Antibody variants against an XRE-family transcriptional regulator

The target is a Lachnospiraceae transcriptional regulator containing an XRE-family helix-turn-helix domain.

Target sequence, whose residues take no prefix: MEYEGWKVGQEIRKLRNQKNMTIEELSFKLGMSTSHINQLELGSRKMSIDLLYKIMGELEADANTVLAIPVKSEKRKGISIDAELEGIPSEKKMYLMGIFSQMIQTFPGELC

Starting antibody Fv, with heavy (H:) and light (L:) chains each numbered sequentially: VH: EVQLQQPGPVLVKPGASVRMSCKASGYTFTDHGINWVKQSHGKSLEWIGIILPKNILIKYNQKFKGKATLTVDTSSSTAYMELNSLTSEDSAVYYCTRALFTDDSYGGLAYWGQGTSVTVSS VL: DVVLTQTPLSLPVNIGDQASISCKSTKSLLFDEDIADLDWYLQKPGQSPQLLIYLASNRYSGVPDRFSGSGSGTDFTLKISRVEAEDLGVYYCFQDDGGKTFGSGTKLEIK

In silico complex, binder last:
């Protein structure tokens, strides 16, 4: 997956508008020039990791949202342990969590 | 059309204060910041500060902290600058100015008032 | 503090001459890209400054194509391919990197 400046820029603009912020207000709060933020929203600039953290804080959004990274729930349906455990009685849940803990402790980090 | 209207020349005494206006029209006042710029006779331009009317966010050039005070009245779409403790070094033309940007462009400080000439007489 | 130094301070020309004005910054005006955040303004006698060039090389709406901007980093140039009488006045560069500063000014005047 590669950085797509036009998608990231569109998402930042969308999030800013949802907060009813002008581009100058966002620039002021981020400590960046207005031209920098304008170019970021137009997709002609990449953001640094430090700027990403600031944007996440000011726009109250997670990294996947700001970076326009789709998190496909279908690909994770069979992998989400929490989702699979929601309908399970507490006794079975505790039993399964005990097994997972055992597996973690006995499975050294060659794969991690 | 975007316009920034400033009052004409003022003559003030040393030690006094002056407050000048910048009345905006032709756009939504709260969508854009108002910058202030000083031009002393025979000298270059100096940025004084910016006020963002929506949230009253203000940034000053460090040189003008304590000298200039920026305010706005959103009901009249007017920005104000007050200069205190005037000296002959405060004699200058003072401009208000607004940047141009849209969703598709950025164009620098495209809109300027005509300037207010302040003369501090000894 | 970013300082913009312009040369020359006075540039006498004849109508039709090419003119070149330099602006040097004490700090690189580039961030992560090759785009430099430097503007050029013209102040004609008795008038407010007017925007000519933004982001180093882009002409503002209505600015004749005889005006061109170039440069990056710390060194920037404004060129006028053929000076006309309406081009006379004082030219300022301007930067907006953490604080807004104007250059020292270059007066374009008739020889």
């Amino acid at each position: 997956m590669e950085y797509e400046g036009w998608k990231v820029g569109q998402e930042i603009r969308k999030l800013r508008n949802q907060k009813n912020m002008t581009i100058e207000e966002l620039s002021f709060k981020l400590g960046m020039s207005t031209s920098h933020i304008n170019q970021l929203e137009l997709g002609s600039r990449k953001m640094s990791i430090d700027l990403l953290y600031k944007i996440m804080g000011e726009l109250e959004a997670d990294a996947n949202t700001v970076l326009a990274i789709p998190v496909k729930s279908e690909k994770r349906k069979g992998i989400s342990i929490d989702a699979e455990l929601e309908g399970i009685p507490s006794e079975k849940k505790m039993y399964l969590m005990g097994i997972f803990s055992q597996m973690i402790q006995t499975f050294p980090g060659e794969l991690c | 059309e975007v316009q920034l209207q400033q009052p004409g020349p003022v003559l003030v005494k040393p030690g006094a204060s002056v407050r000048m206006s910048c009345k905006a029209s032709g756009y939504t006042f709260t969508d854009h910041g108002i910058n202030w710029v000083k031009q002393s006779h025979g000298k270059s331009l100096e940025w004084i500060g910016i006020i963002l009317p929506k949230n009253i966010l203000i940034k000053y050039n460090q040189k003008f902290k304590g000298k200039a005070t920026l305010t706005v009245d959103t009901s009249s779409s007017t920005a104000y600058m007050e200069l205190n403790s005037l000296t002959s070094e405060d004699s200058a033309v003072y401009y208000c100015t607004r940047a141009l940007f849209t969703d598709d462009s950025y164009g620098g400080l495209a809109y300027w008032g005509q300037g207010t000439s302040v003369t501090v007489s000894s | 503090d970013v300082v913009l130094t312009q040369t020359p301070l006075s540039l006498p020309v004849n109508i039709g001459d090419q003119a070149s004005i330099s602006c040097k910054s004490t700090k690189s005006l580039l961030f992560d890209e090759d785009i430099a955040d430097l503007d050029w303004y013209l102040q004609k006698p008795g008038q407010s400054p007017q925007l000519l060039i933004y982001l180093a090389s882009n002409r503002y709406s209505g600015v004749p194509d005889r005006f061109s901007g170039s440069g990056s980093g710390t060194d920037f140039t404004l060129k006028i391919s053929r000076v006309e009488a309406e081009d006379l006045g004082v030219y300022y560069c301007f930067q907006d990197d953490g604080g807004k500063t104007f250059g020292s000014g270059t007066k374009l005047e008739i020889k």

All structures and binding outcomes here come from prediction, and none has been measured.

Problem 1. Can you tell whether H:N55H damages the interface between the starting antibody and the target?

Solution. No damage is predicted; binding likely benefits. In CDR-H2, H:Asn55 hydrogen-bonds to target Glu25. Histidine keeps that link, adds a backbone hydrogen bond and rests against the same glutamate. H:Leu57 also reaches Glu25, while H:Lys54 loses its bond to the Asn20 backbone. The ring probably helps by offering both a polar partner and a packing surface. This variant becomes the baseline, the design to beat.

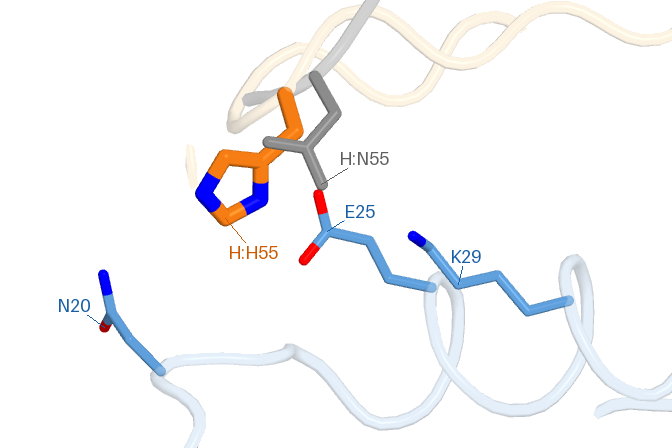
H:N55H near target Asn20, Glu25 and Lys29, with the old side chain gray, the new one orange and target residues blue. The close-ups each come from a single predicted structure, whose polar contacts are dashed; some don't hold up in repeat predictions, and the text doesn't count them.

Problem 2. What happens to binding in the variant with H:L57E and H:I58W?

Solution. It likely goes down. H:Leu57 lies against Glu25 and Phe28. Glutamate keeps the Phe28 contact and forms a salt bridge with Lys29, but brings its negative charge close to Glu25. H:Trp58 only grazes Phe28, as isoleucine does. Repulsion may outweigh the bridge and the new packing by H:Ile50 and H:Tyr106, though the tryptophan could also cost something. The baseline stays.

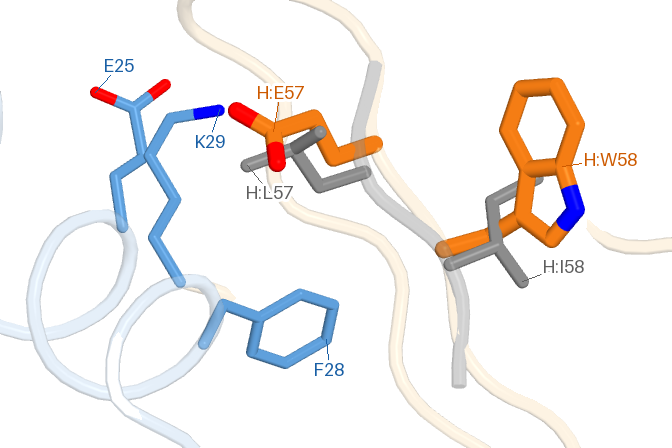
H:L57E and H:I58W with target Glu25, Phe28 and Lys29.

Problem 3. After H:H55Y and L:F31Y, does the antibody attach better than before?

Solution. No, it is predicted to attach far less well. In the baseline, H:His55 bonds to Glu25, and L:Phe31 in CDR-L1 leans on His36. The variant cannot be placed reliably on the target, so its contacts are unknown. The larger tyrosine may fail to reproduce histidine's bonds, but this pair alone cannot assign blame. Neither mutation is kept.

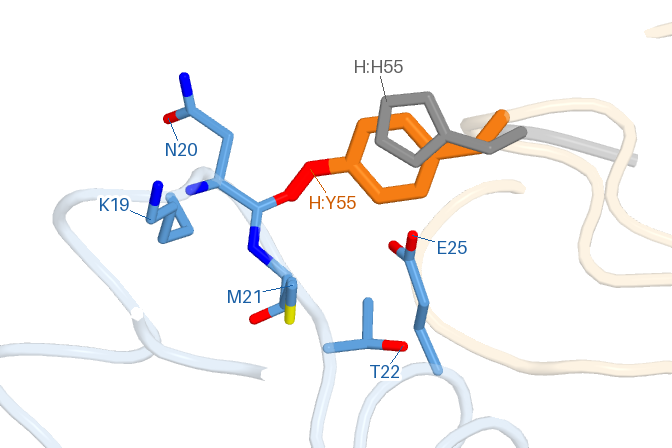
H:H55Y with target residues including Asn20, Thr22 and Glu25.

Problem 4. Is it correct to say that the variant with H:T102Q and L:D96T outperforms the baseline?

Solution. Incorrect; it is predicted to underperform by a wide margin. H:Thr102 in CDR-H3 brushes Asn38, and L:Asp96 in CDR-L3 sits against Ser33. No dependable bound arrangement emerges after the changes, and these modest contacts do not explain so large a loss. Both mutations are dropped.

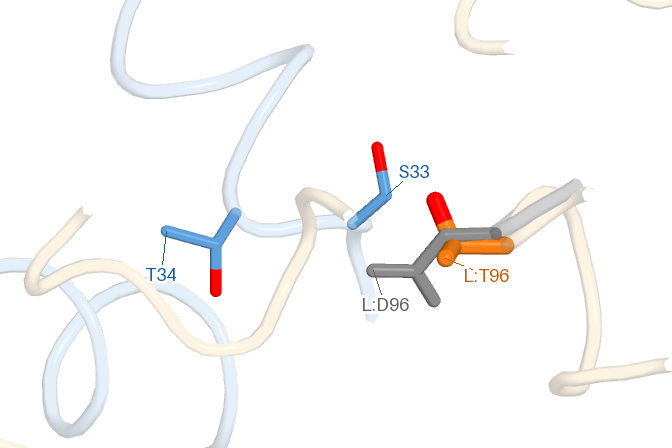
L:D96T near target Ser33 and Thr34, with the variant laid onto the baseline's pose.

Problem 5. Should we expect H:G33Y to leave binding intact, or change it?

Solution. Expect a change, much for the worse. H:Gly33 in CDR-H1 makes a backbone hydrogen bond with Glu24, and tyrosine here is enough to leave the complex without a trustworthy model. Glycine has no side chain, so it probably allows a close approach that a bulky ring blocks. The baseline keeps its glycine.

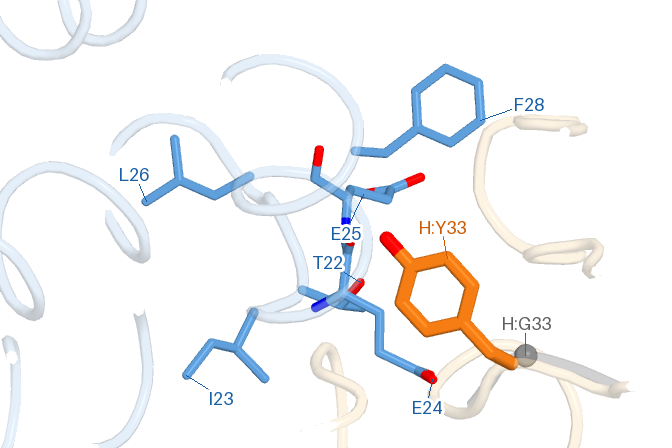
H:G33Y overlaid on the baseline's pose, near target Ile23, Glu24 and Glu25.

Problem 6. Do H:A99L and L:D37E together damage the interface?

Solution. No, they likely benefit binding. In CDR-H3, H:Ala99 hardly reaches Glu24, whereas leucine packs against Thr34. In CDR-L1, L:Asp37 hydrogen-bonds to Ser33 and Ser35; the longer glutamate keeps Ser33 and trades Ser35 for a salt bridge with Arg45. A backbone hydrogen bond appears between H:Thr102 and Asn38, while that between L:Ile35 and Arg45 disappears. Extra reach plausibly helps at either site, but the credit cannot be divided. Both mutations enter the baseline.

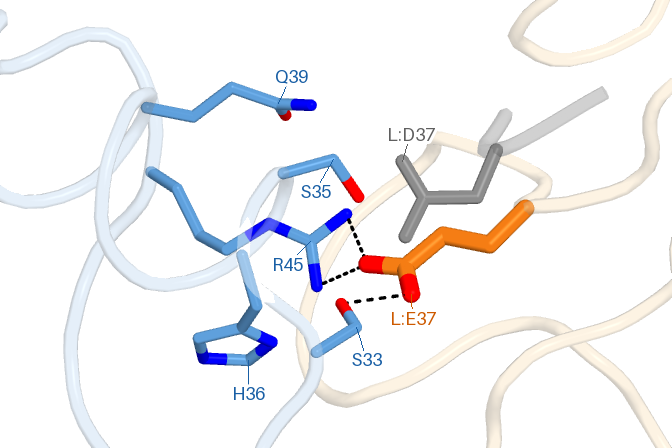
L:D37E with target residues including Ser33, Ser35 and Arg45.

Problem 7. What happens to binding in the L:E33V variant?

Solution. It likely stays put. L:Glu33 in CDR-L1 only skims Lys46. Valine settles against Arg45 instead, and H:Phe101 picks up Ile23. The glutamate's charge apparently contributes little, despite the basic target residues nearby. The baseline is unchanged.

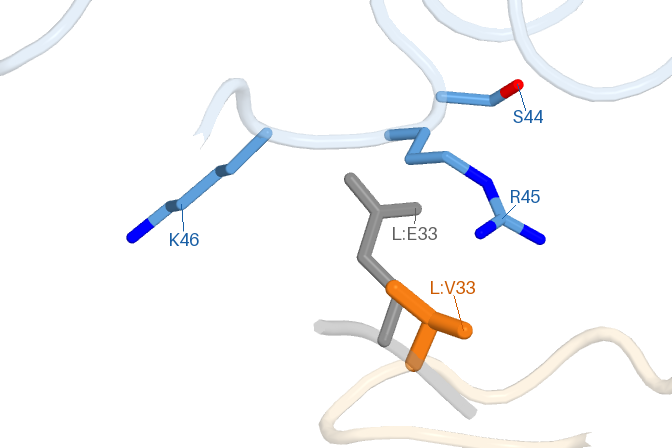
L:E33V beside target Ser44, Arg45 and Lys46.

Problem 8. Could you say whether the antibody attaches better after H:G33Y and H:L52Y?

Solution. It is predicted to attach far less well, with no convincing placement on the target. The baseline has H:Gly33 bonded to Glu24 and H:Leu52 of CDR-H2 nestled among Glu24, Glu25 and Phe28. Since H:G33Y alone has a similar effect, this says little about tyrosine at H:52. Neither is carried forward.

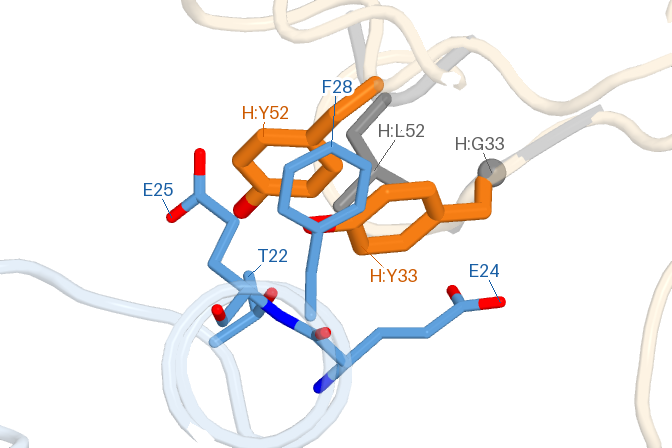
H:G33Y and H:L52Y overlaid on the baseline's pose, with target Thr22, Glu24, Glu25 and Phe28.

Problem 9. Is it correct that the variant with H:L57D and H:Y106R outperforms the baseline?

Solution. Incorrect; its predicted binding is far weaker. H:Leu57 covers Glu25, Phe28 and Lys29. Aspartate, like glutamate earlier, retains Phe28 and bridges to Lys29 while putting like charges together at Glu25. In CDR-H3, H:Arg106 preserves tyrosine's Ser35 contact and adds a backbone hydrogen bond with Asn38, but H:Thr102 loses its own bond there, and H:Asp103 loses its backbone bond and packing with Arg13. Repulsion and a disturbed loop may both contribute. The baseline stands.

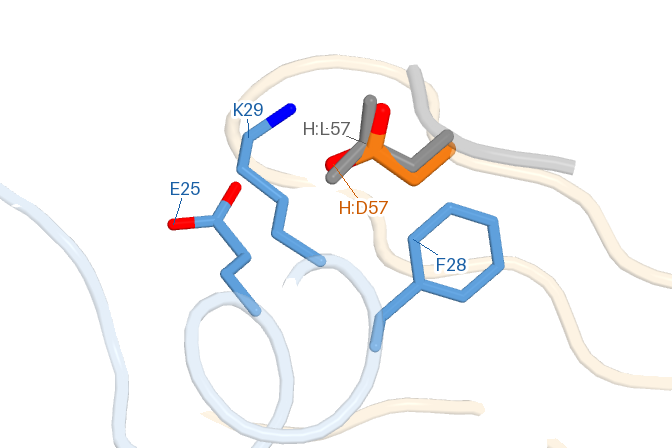
H:L57D with target Glu25, Phe28 and Lys29.

Problem 10. Should we expect H:K54S with L:E37N to leave binding intact, or change it?

Solution. Expect a large change for the worse. H:Lys54 in CDR-H2 hydrogen-bonds to Asn20 and lies along Glu25; serine offers only a hydrogen bond to Glu25. L:Asn37 keeps the Ser33 bond and adds Ser35, but forfeits the Arg45 salt bridge. Each mutation removes a charge that complements the target, and neutral hydrogen bonds seem not to compensate. Both are set aside.

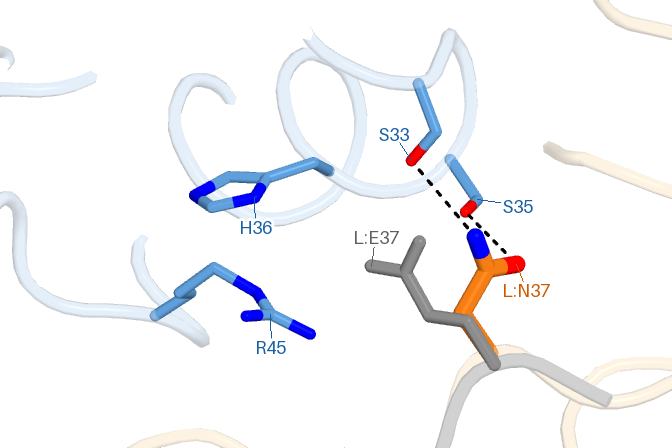
L:E37N with target Ser33, Ser35, His36 and Arg45.

Problem 11. Do L:E33L and L:L55V damage the interface?

Solution. No, binding likely holds. L:Leu33 turns glutamate's faint touch on Lys46 into packing, while position L:55 in CDR-L2 remains at the margin of Ser35 and Gln39. Elsewhere, gains by H:His32 and H:Tyr106 accompany losses by H:Phe101 and H:Thr102. Both mutated positions appear peripheral, and the baseline is retained.

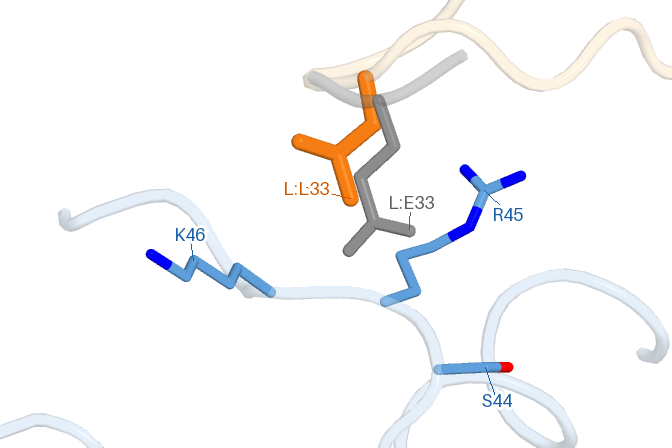
L:E33L beside target Ser44, Arg45 and Lys46.

Problem 12. What happens to binding with H:G33R and H:L57M?

Solution. It likely falls sharply. The modelled complex is too uncertain to show what replaces the H:Gly33 bond with Glu24 or the H:Leu57 packing on Glu25, Phe28 and Lys29. Arginine might seem a good partner for Glu24, but the tyrosine result suggests there is no room for it. Methionine's part is not isolated here, and neither mutation is kept.

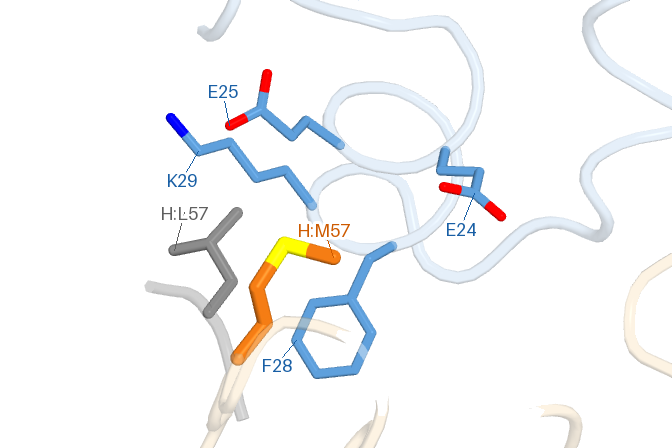
H:L57M with target Glu24, Glu25, Phe28 and Lys29.

Problem 13. After H:K54Q, does the antibody attach better than before?

Solution. No, it is predicted to attach less well. Glutamine preserves lysine's contacts with Asn20 and Glu25 and even adds Thr22. However, it has no positive charge to offer Glu25, a plausible cost shared with the earlier serine. H:Phe101 also loses its packing and H:Thr102 its Asn38 bond, despite gains elsewhere. Lysine stays.

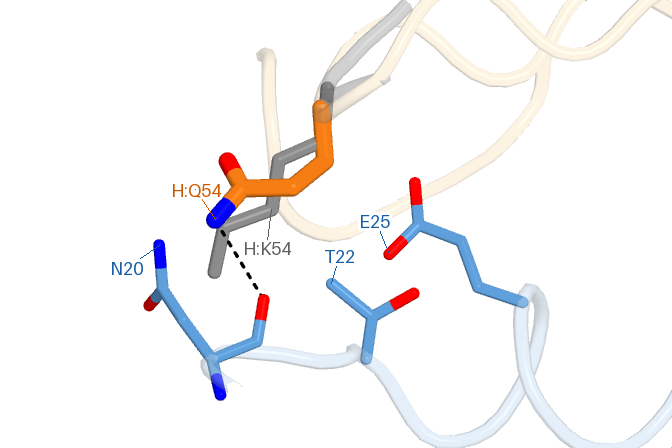
H:K54Q with target Asn20, Thr22 and Glu25.

Problem 14. Is it correct to say that L:D32Y with L:L55E outperforms the baseline?

Solution. Incorrect; the variant is predicted to underperform. Both sites go from glancing to closer contact: L:Tyr32 in CDR-L1 meets Ser48, and L:Glu55 hydrogen-bonds to Ser35 and Gln39. Yet CDR-H3 loses backbone bonds with Arg13 and Asn38 and packing on Glu24, although H:Tyr106 gains Asn38. The gains at the edge may come at that loop's expense. The baseline remains.

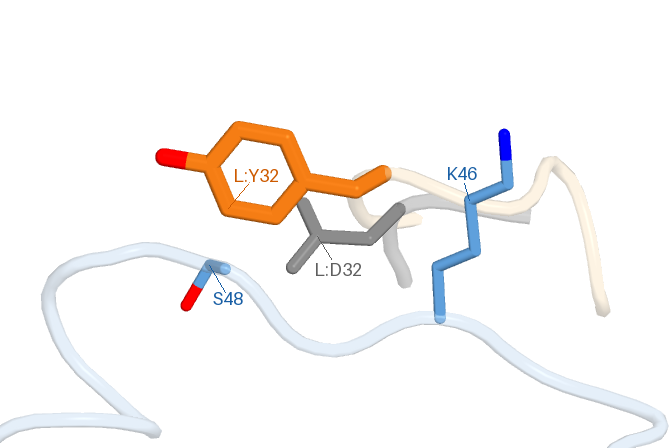
L:D32Y near target Lys46 and Ser48.

Problem 15. Should we expect H:L57M with L:F31Y to leave binding intact, or change it?

Solution. Expect it to stay intact. Methionine covers Glu25, Phe28 and Lys29 just as leucine does, and L:Tyr31 keeps His36 while letting go of Met32. This tolerance suggests that their earlier partners, H:G33R and H:H55Y, drive those large predicted losses. With no clear gain, the baseline stays.

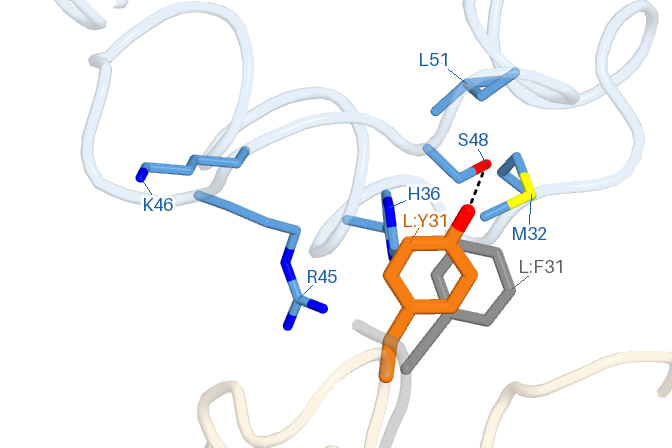
L:F31Y with target residues including Met32, His36 and Arg45.

Problem 16. Do H:F101L and H:D103E damage the interface?

Solution. No, they likely benefit binding. In CDR-H3, H:Phe101 contacts Glu24 and Thr34; the smaller leucine also reaches Ile23 and Asn38. H:Glu103 retains aspartate's Arg16 salt bridge and its backbone bond and packing with Arg13. It gives up a backbone bond with Asn38, but adds a salt bridge to Arg13 and no longer sits close to Glu41. Better shape fit and better charge placement may both contribute. Both mutations are adopted.

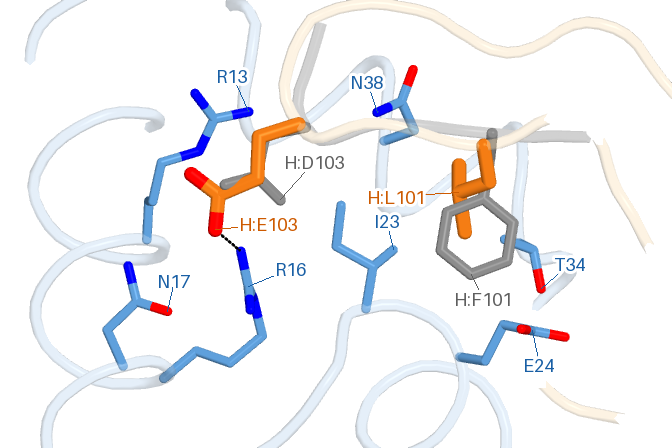
H:F101L and H:D103E with target residues including Arg13, Arg16, Ile23, Glu24, Thr34 and Asn38.

The best design overall carries H:N55H, H:A99L, H:F101L, H:D103E and L:D37E. It is predicted to bind far better than the starting antibody, and its interface is modelled with confidence.

Final sequence: VH: EVQLQQPGPVLVKPGASVRMSCKASGYTFTDHGINWVKQSHGKSLEWIGIILPKHILIKYNQKFKGKATLTVDTSSSTAYMELNSLTSEDSAVYYCTRLLLTEDSYGGLAYWGQGTSVTVSS VL: DVVLTQTPLSLPVNIGDQASISCKSTKSLLFDEDIAELDWYLQKPGQSPQLLIYLASNRYSGVPDRFSGSGSGTDFTLKISRVEAEDLGVYYCFQDDGGKTFGSGTKLEIK

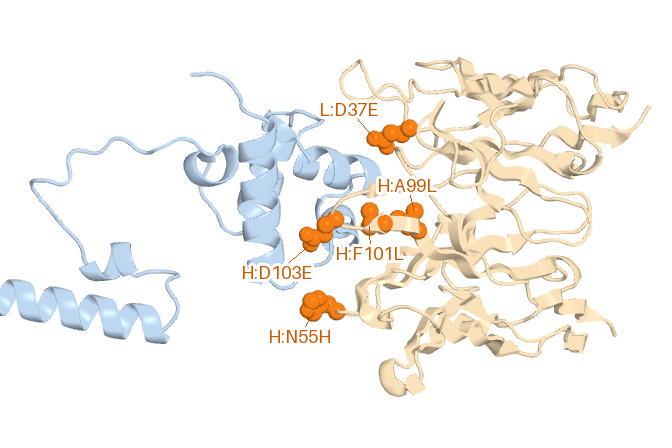
The whole final complex, with the target pale blue, the antibody pale orange and side chains that differ from the start as orange spheres.

Along the target helix bearing Glu24, Glu25 and Phe28, the predictions favor glycine at H:33, a positive lysine at H:54 and a hydrogen-bonding histidine at H:55. Beside them, H:Leu52 and either leucine or methionine at H:57 supply nonpolar packing.

Around Thr34 they favor leucines at H:99 and H:101. For the target's arginines they favor glutamates, at H:103 for Arg13 and Arg16 and at L:37 for Arg45. These preferences rest on paired mutations. H:Thr102 at Asn38, H:Asp104 at Arg13 and an aromatic ring at L:31 against His36 support the interface, while L:33 tolerates acidic or aliphatic side chains.

The predictions argue against bulk at H:33 and loss of charge at H:54 and, less directly, against tyrosine at H:55, acids at H:57 and a neutral residue at L:37. They also disfavor new contacts that come at the cost of CDR-H3's hold on Arg13.